# Mutating a nanobody against a nucleotidyltransferase

Target nucleotidyltransferase: MDKVGRKLDNARQALARLQEVLERPVDDVVRDSAILRFTLATETVWKAARSVIADQMGAERLNSASPKAMVRESQIAGLLTEEQAEAAIEMMNDRNLTVHTYDEEKANELFSRLPAHSALIEAWILAMQSAITRP

Starting nanobody, numbered sequentially along the chain: EVQLVESGGGLVQPGRSLTLSCAASGFTFSSAVMGWYRQAPGKQRELVAATYSRATRYADSVKGRFTISRDNAKNSIYLQMNSLRPEDTALYYCAAWVPGRDATNYWGQGTQVTVSS

Computed backbone of the complex, before any changes:
Amino acid sequence: MDKVGRKLDNARQALARLQEVLERPVDDVVRDSAILRFTLATETVWKAARSVIADQMGAERLNSASPKAMVRESQIAGLLTEEQAEAAIEMMNDRNLTVHTYDEEKANELFSRLPAHSALIEAWILAMQSAITRP
Amino acid sequence: EVQLVESGGGLVQPGRSLTLSCAASGFTFSSAVMGWYRQAPGKQRELVAATYSRATRYADSVKGRFTISRDNAKNSIYLQMNSLRPEDTALYYCAAWVPGRDATNYWGQGTQVTVSS
């Protein structure tokens, strides 16, 4: 399996684990698991975007390896709409919060946003896959 | 072996409707990205519609007229094409990206849609 295929597989698998736990009845264990799985899903999806953009547009376009840079490059490449890119920036802000989330109230607030983040990651993976057409 | 078999193409008048079907086999259908692409004479193959999980994506030229749907129980996707126009004339391909494989799409043989008076 090539590098791009491997990165997309990682993102898809991480998303599936997040979706699974989001379908369970909510309690503290489900919440904390969802936040951890969200962190991995976010990490894998922007790295998949990096690989897709490098493959489709050339590696020299990747002067930065940051999550927010890949959101902006994904918007330029047509993989995200303007509204989706704005939502993805907020998703990356939430991802950054997970390393500082010791407060149960803040964990519950983040958890409440995870369904929307999950839907965004779905759309981002679909857009990336649709851009890779190799007859 | 991955197989994708399109059906439902034909000759129709402008403004009419047509439904394309694609039956898939040889992979775990529910986890795949599935889509419809089309190629008009002298043009490059282009995305029409795609679906992954609950997400859908459409080319701007078909939004509001075409609907992709997915039936995991039948290992099939469909393309409902309403308000057809002559510029929709093309060979329509079913496509799949299968997890655990290379990033290449698998393609069917295509089904011809011709929209003319």

Nothing was measured: all structures and effects on binding here are a model's predictions.

## p.Arg54Lys and p.Trp97Tyr

The p.Arg54Lys, p.Trp97Tyr variant's predicted affinity was far lower than the starting design's. Arg54 in CDR2 had formed a salt bridge with target Glu122, while Trp97 in CDR3 had rested against target Leu8 and Gln129, hydrogen-bonding to the latter. The variant could not be placed reliably. Both swaps look conservative, but lysine offers fewer hydrogen bonds and tyrosine a smaller ring, and either could have mattered.

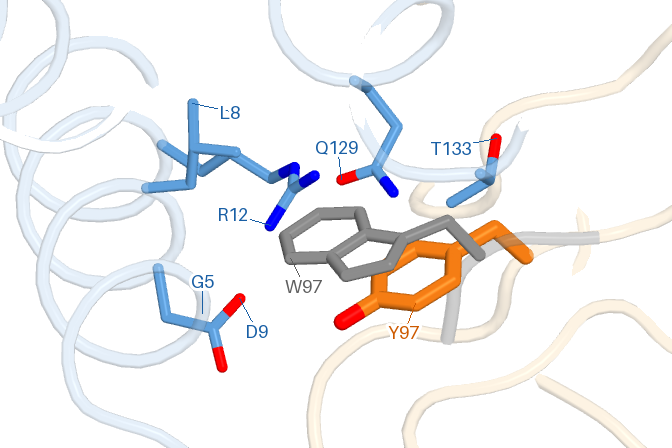
The p.Trp97Tyr site with target Leu8, Arg12 and Gln129, showing the old side chain in gray, the new one in orange and target residues in blue. Throughout, dashed lines are the polar contacts of just the one model drawn; the text counts only contacts that most of the models share.

## p.Val33Thr

Given p.Val33Thr, the nanobody was expected to bind far worse. Val33 in CDR1 had leaned on target Gln129, and with threonine no dependable binding mode emerged. The two side chains are nearly the same size, so the likely problem was a hydroxyl where a nonpolar methyl had been.

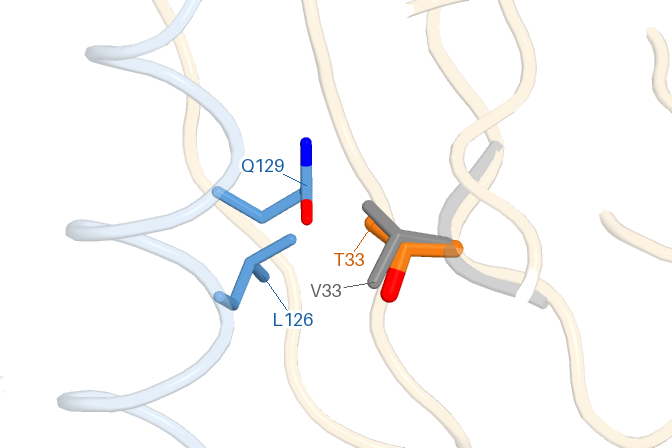
The p.Val33Thr variant laid onto the earlier pose, with target Leu126 and Gln129.

## p.Trp97Tyr and p.Asp102Lys

The variant with p.Trp97Tyr and p.Asp102Lys was predicted to be affinity-lowering. Tyr97 lay against target Arg12 and Gln129 but lacked tryptophan's hydrogen bond and Leu8 contact. Asp102 in CDR3 had hydrogen-bonded to the backbone of target Asp2, despite their like charges. Lysine removed that repulsion but found no lasting partner.

Elsewhere, binder Arg45 met target Pro135 and binder Ala55 met target Leu126, while hydrogen bonds to target Ser130 and Asp9 and packing against Arg134 disappeared. The losses apparently outweighed the gains.

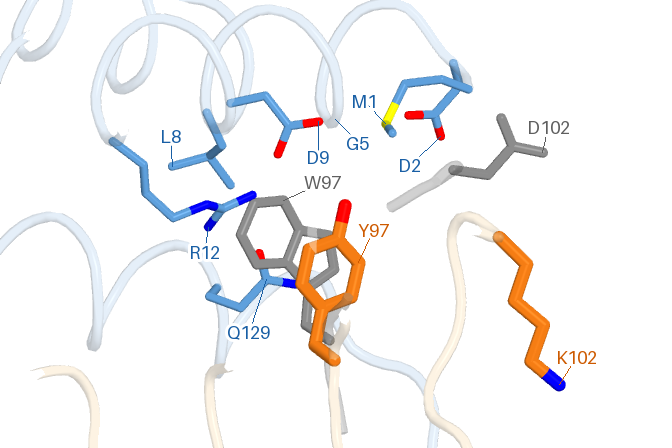
The p.Trp97Tyr and p.Asp102Lys sites with target Asp2, Leu8, Arg12 and Gln129.

## p.Ser53Arg and p.Asn105Leu

With p.Ser53Arg and p.Asn105Leu, computed affinity rose, and this became the working design. Ser53 in CDR2 had hydrogen-bonded to target Glu122. The longer, positive arginine made a salt bridge there, hydrogen-bonded to target Gln19 and packed against both. In CDR3, Asn105 had grazed the target's C-terminal region, and leucine only brushed Thr133.

Binder Ala55 also gained target Ala123, while binder Tyr37, Pro99 and Thr104 lost contacts. Arginine's reach is a plausible explanation, although the two mutations were not separated.

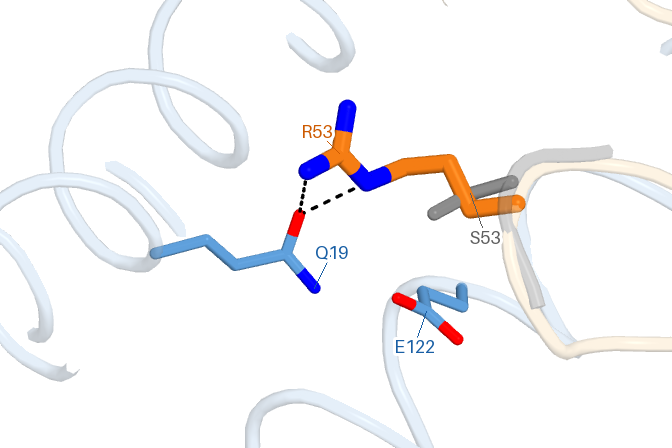
The p.Ser53Arg site with target Gln19 and Glu122.

## p.Arg54Phe

Owing to p.Arg54Phe, the modelled complex weakened relative to the new working design. Arg54 had packed against target Glu122 and paired with its charge, whereas Phe54 held it only through a backbone hydrogen bond. An uncharged ring cannot form a salt bridge, which probably explains the drop.

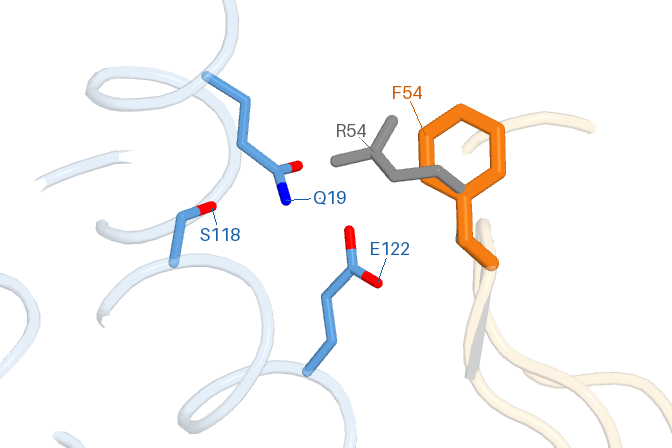
The p.Arg54Phe site with target Gln19, Ser118 and Glu122.

## p.Thr51Ile and p.Ala55Val

Here's the takeaway for p.Thr51Ile with p.Ala55Val: predicted binding deteriorated sharply. In CDR2, Thr51 had only skimmed target Leu126, but Ala55 had nestled against target Glu122, Ala123 and Leu126. No trustworthy complex was found. A branched valine may not fit so close to the helix, though isoleucine could share the blame.

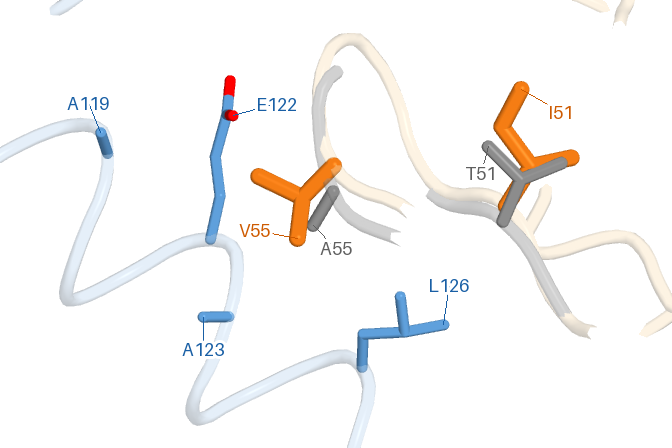
The p.Ala55Val and p.Thr51Ile sites with target Glu122, Ala123 and Leu126.

## p.Arg53Gln and p.Arg101Ile

The p.Arg53Gln, p.Arg101Ile variant's affinity appeared, in the prediction, far lower than the working design's. Arg53 had engaged target Gln19 and Glu122, while Arg101 in CDR3 had hardly reached target Met1. The variant had no settled placement. Removing positive charge near target Glu122 may have hurt, but neutral Ser53 had docked in the starting design, so charge at that position is an incomplete explanation.

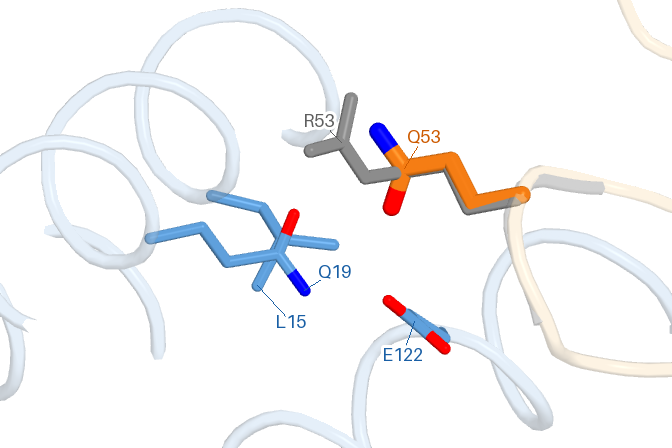
The p.Arg53Gln site laid onto the earlier pose, with target Leu15, Gln19 and Glu122.

## p.Tyr52Glu

If given p.Tyr52Glu, the nanobody was predicted to bind far worse. Tyr52 in CDR2 had spanned target Arg12, Glu122, Ile125 and Leu126, and without it the docking became uncertain. Glutamate presumably left the hydrophobic patch uncovered while putting a negative charge beside target Glu122.

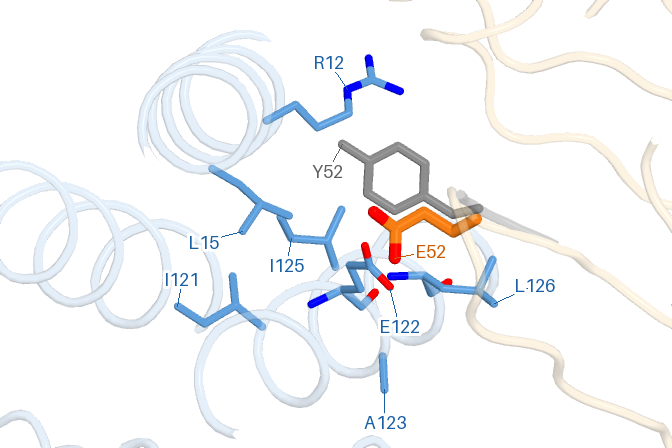
The p.Tyr52Glu variant laid onto the earlier pose, with target Arg12, Glu122, Ile125 and Leu126.

## p.Gly100His and p.Asp102Val

The model classed p.Gly100His with p.Asp102Val as affinity-lowering. In CDR3, His100 kept glycine's backbone hydrogen bond to target Asp9, added a side-chain bond to it and touched target Gln13. Val102 traded aspartate's hydrogen bond to the target Met1 backbone for packing against target Gly5 and Asp9. These richer-looking contacts do not explain the decline.

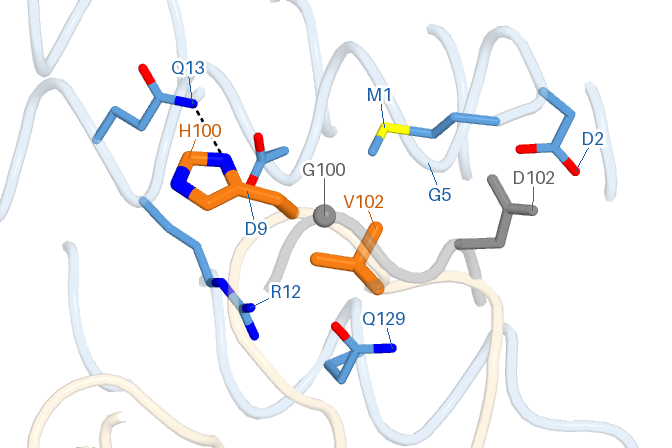
The p.Gly100His and p.Asp102Val sites with target Met1, Gly5, Asp9 and Gln13.

## p.Arg53Lys

With p.Arg53Lys, predicted affinity rose, and lysine was carried into the working design. Lys53 kept the hydrogen bond to target Gln19 and the packing against Gln19 and Glu122, and added target Leu15. The salt bridge was no longer seen, so the gain may have come from a better fit of lysine's slim, flexible chain.

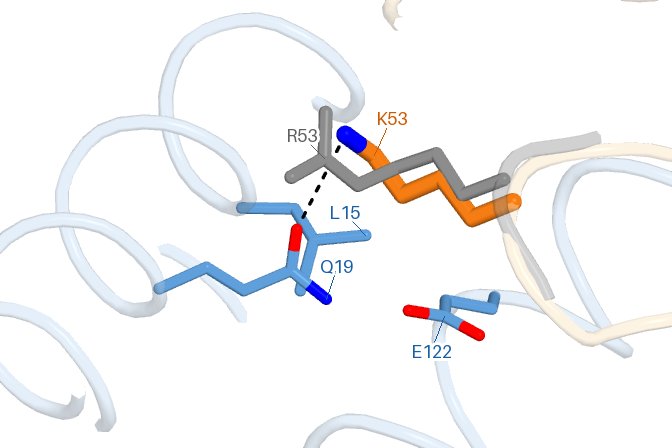
The p.Arg53Lys site with target Leu15, Gln19 and Glu122.

## p.Lys53Ser and p.Asp102Lys

Owing to p.Lys53Ser and p.Asp102Lys, the computed complex weakened greatly. Serine is probably too short to span target Leu15, Gln19 and Glu122 as Lys53 had, while Asp102 had only grazed target Met1. No reliable arrangement emerged. Since Ser53 and Lys102 had each appeared in designs that docked, neither obviously accounts for that alone.

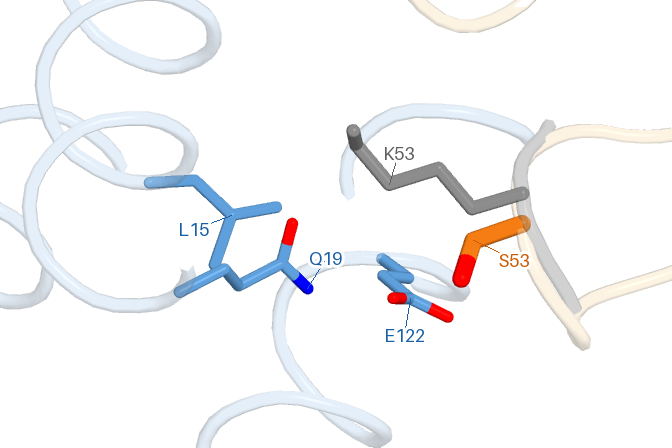
The p.Lys53Ser site laid onto the earlier pose, with target Leu15, Gln19 and Glu122.

## p.Ala55Val and p.Gly100His

The takeaway for p.Ala55Val with p.Gly100His was that expected binding deteriorated severely. Ala55 had sat against target Glu122, Ala123 and Leu126, and Gly100 by now only brushed target Met1 and Asp9. Like the earlier Val55 variant, this one could not be positioned with confidence, whereas His100 had docked before. That suggests crowding at position 55 without proving it.

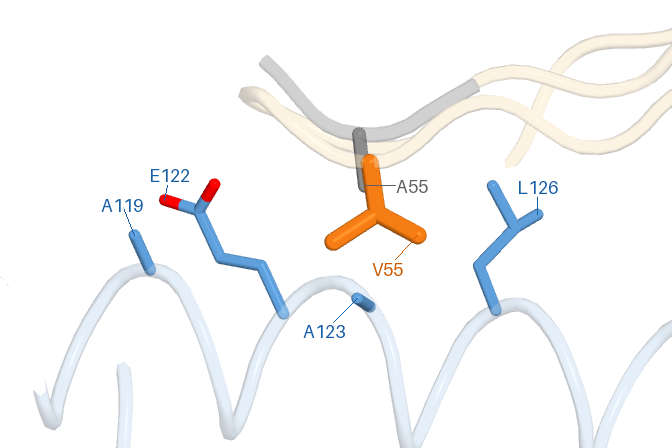
The p.Ala55Val site laid onto the earlier pose, with target Glu122, Ala123 and Leu126.

## p.Val33Tyr and p.Val98Glu

The p.Val33Tyr, p.Val98Glu variant's modelled affinity was far below the working design's. Val33 had contacted target Gln129, while Val98 in CDR3 had no consistent target partner. No convincing complex formed in the model. Tyrosine may have been too bulky, or glutamate may have disturbed the loop.

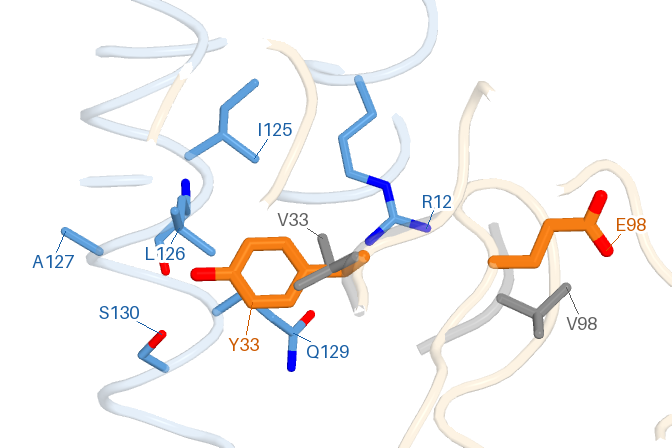
The p.Val33Tyr and p.Val98Glu variant laid onto the earlier pose, with target Arg12, Leu126 and Gln129.

## p.Leu105Tyr

Given p.Leu105Tyr, the nanobody was expected to bind much worse. In the working design, Leu105 had settled against target Thr133, and tyrosine left the binding mode unresolved. Both asparagine and leucine had been accommodated, so the large, rigid ring was perhaps the problem.

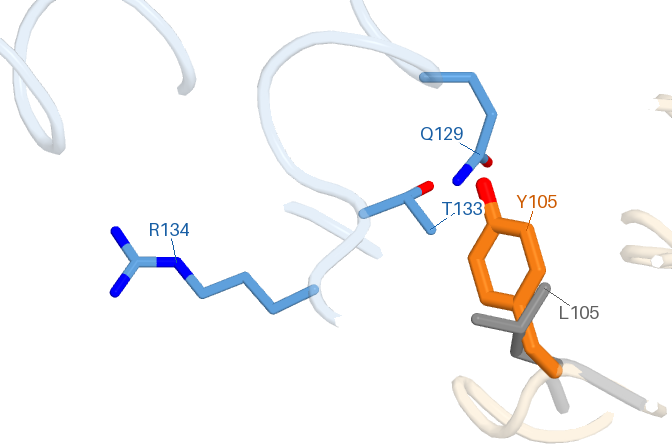
The p.Leu105Tyr variant laid onto the earlier pose, with target Gln129, Thr133 and Arg134.

## p.Thr51Met and p.Arg57Trp

The variant with p.Thr51Met and p.Arg57Trp was predicted to be roughly affinity-preserving, and it was not adopted. Arg57 in CDR2 had hydrogen-bonded to the backbone of target Gly78 and lain across target Leu126 and Ala127. The nanobody now docked differently, with Trp57 against target Arg17 and Leu40, and position 51 grazing target Leu36 instead of Leu126. The similar result therefore does not show that the original site tolerates these mutations.

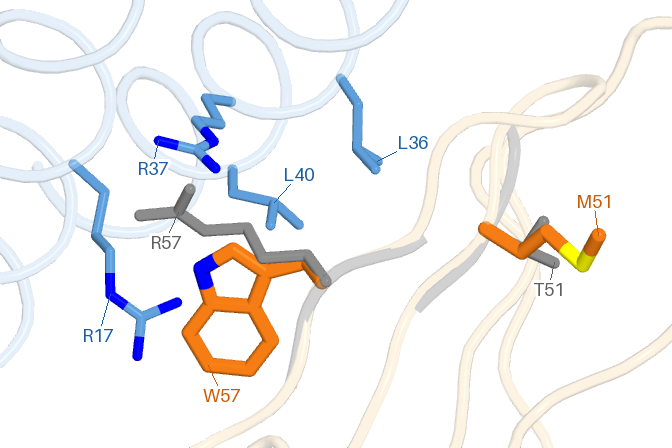
The p.Arg57Trp and p.Thr51Met sites, with the old binder laid onto the new pose beside target Arg17, Leu36 and Leu40.

## The final design and what the predictions favor

The best design carried p.Ser53Lys and p.Asn105Leu. Its predicted binding was far better than the starting design's, with moderate confidence in the interface.

Final sequence: EVQLVESGGGLVQPGRSLTLSCAASGFTFSSAVMGWYRQAPGKQRELVAATYKRATRYADSVKGRFTISRDNAKNSIYLQMNSLRPEDTALYYCAAWVPGRDATLYWGQGTQVTVSS

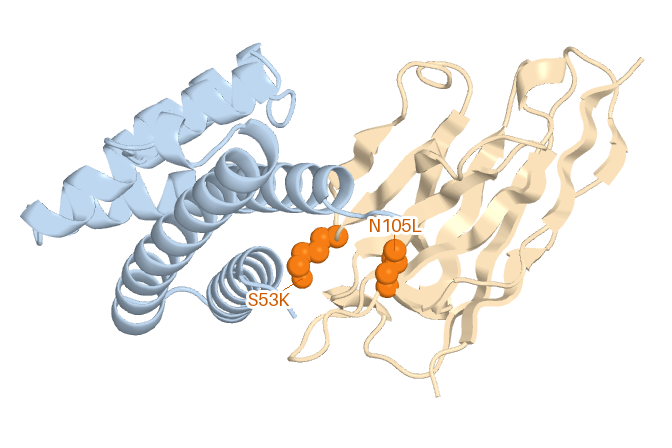
The whole final complex, with the target pale blue, the binder pale orange and side chains that differ from the start as orange spheres.

The predictions favor a binder whose CDR2 grips the target helix around Glu122 and Leu126. That means an aromatic Tyr52 over the hydrophobic patch, a long positive side chain at 53 (lysine ahead of arginine) reaching target Gln19, and Arg54 paired with target Glu122. A small Ala55 probably helps, and Arg57 ties the loop to target Gly78. Further along, binder Val33 and Trp97 cover target Gln129, Leu105 meets target Thr133, and framework Arg45 and Trp107 rest against target Pro135.

The predictions argue against an acid at binder position 52, an uncharged ring at 54, a polar residue at 33 and a bulky ring at 105. Less certainly, because the mutations came in pairs, they also discourage enlarging Ala55, shrinking Trp97 or replacing Asp102.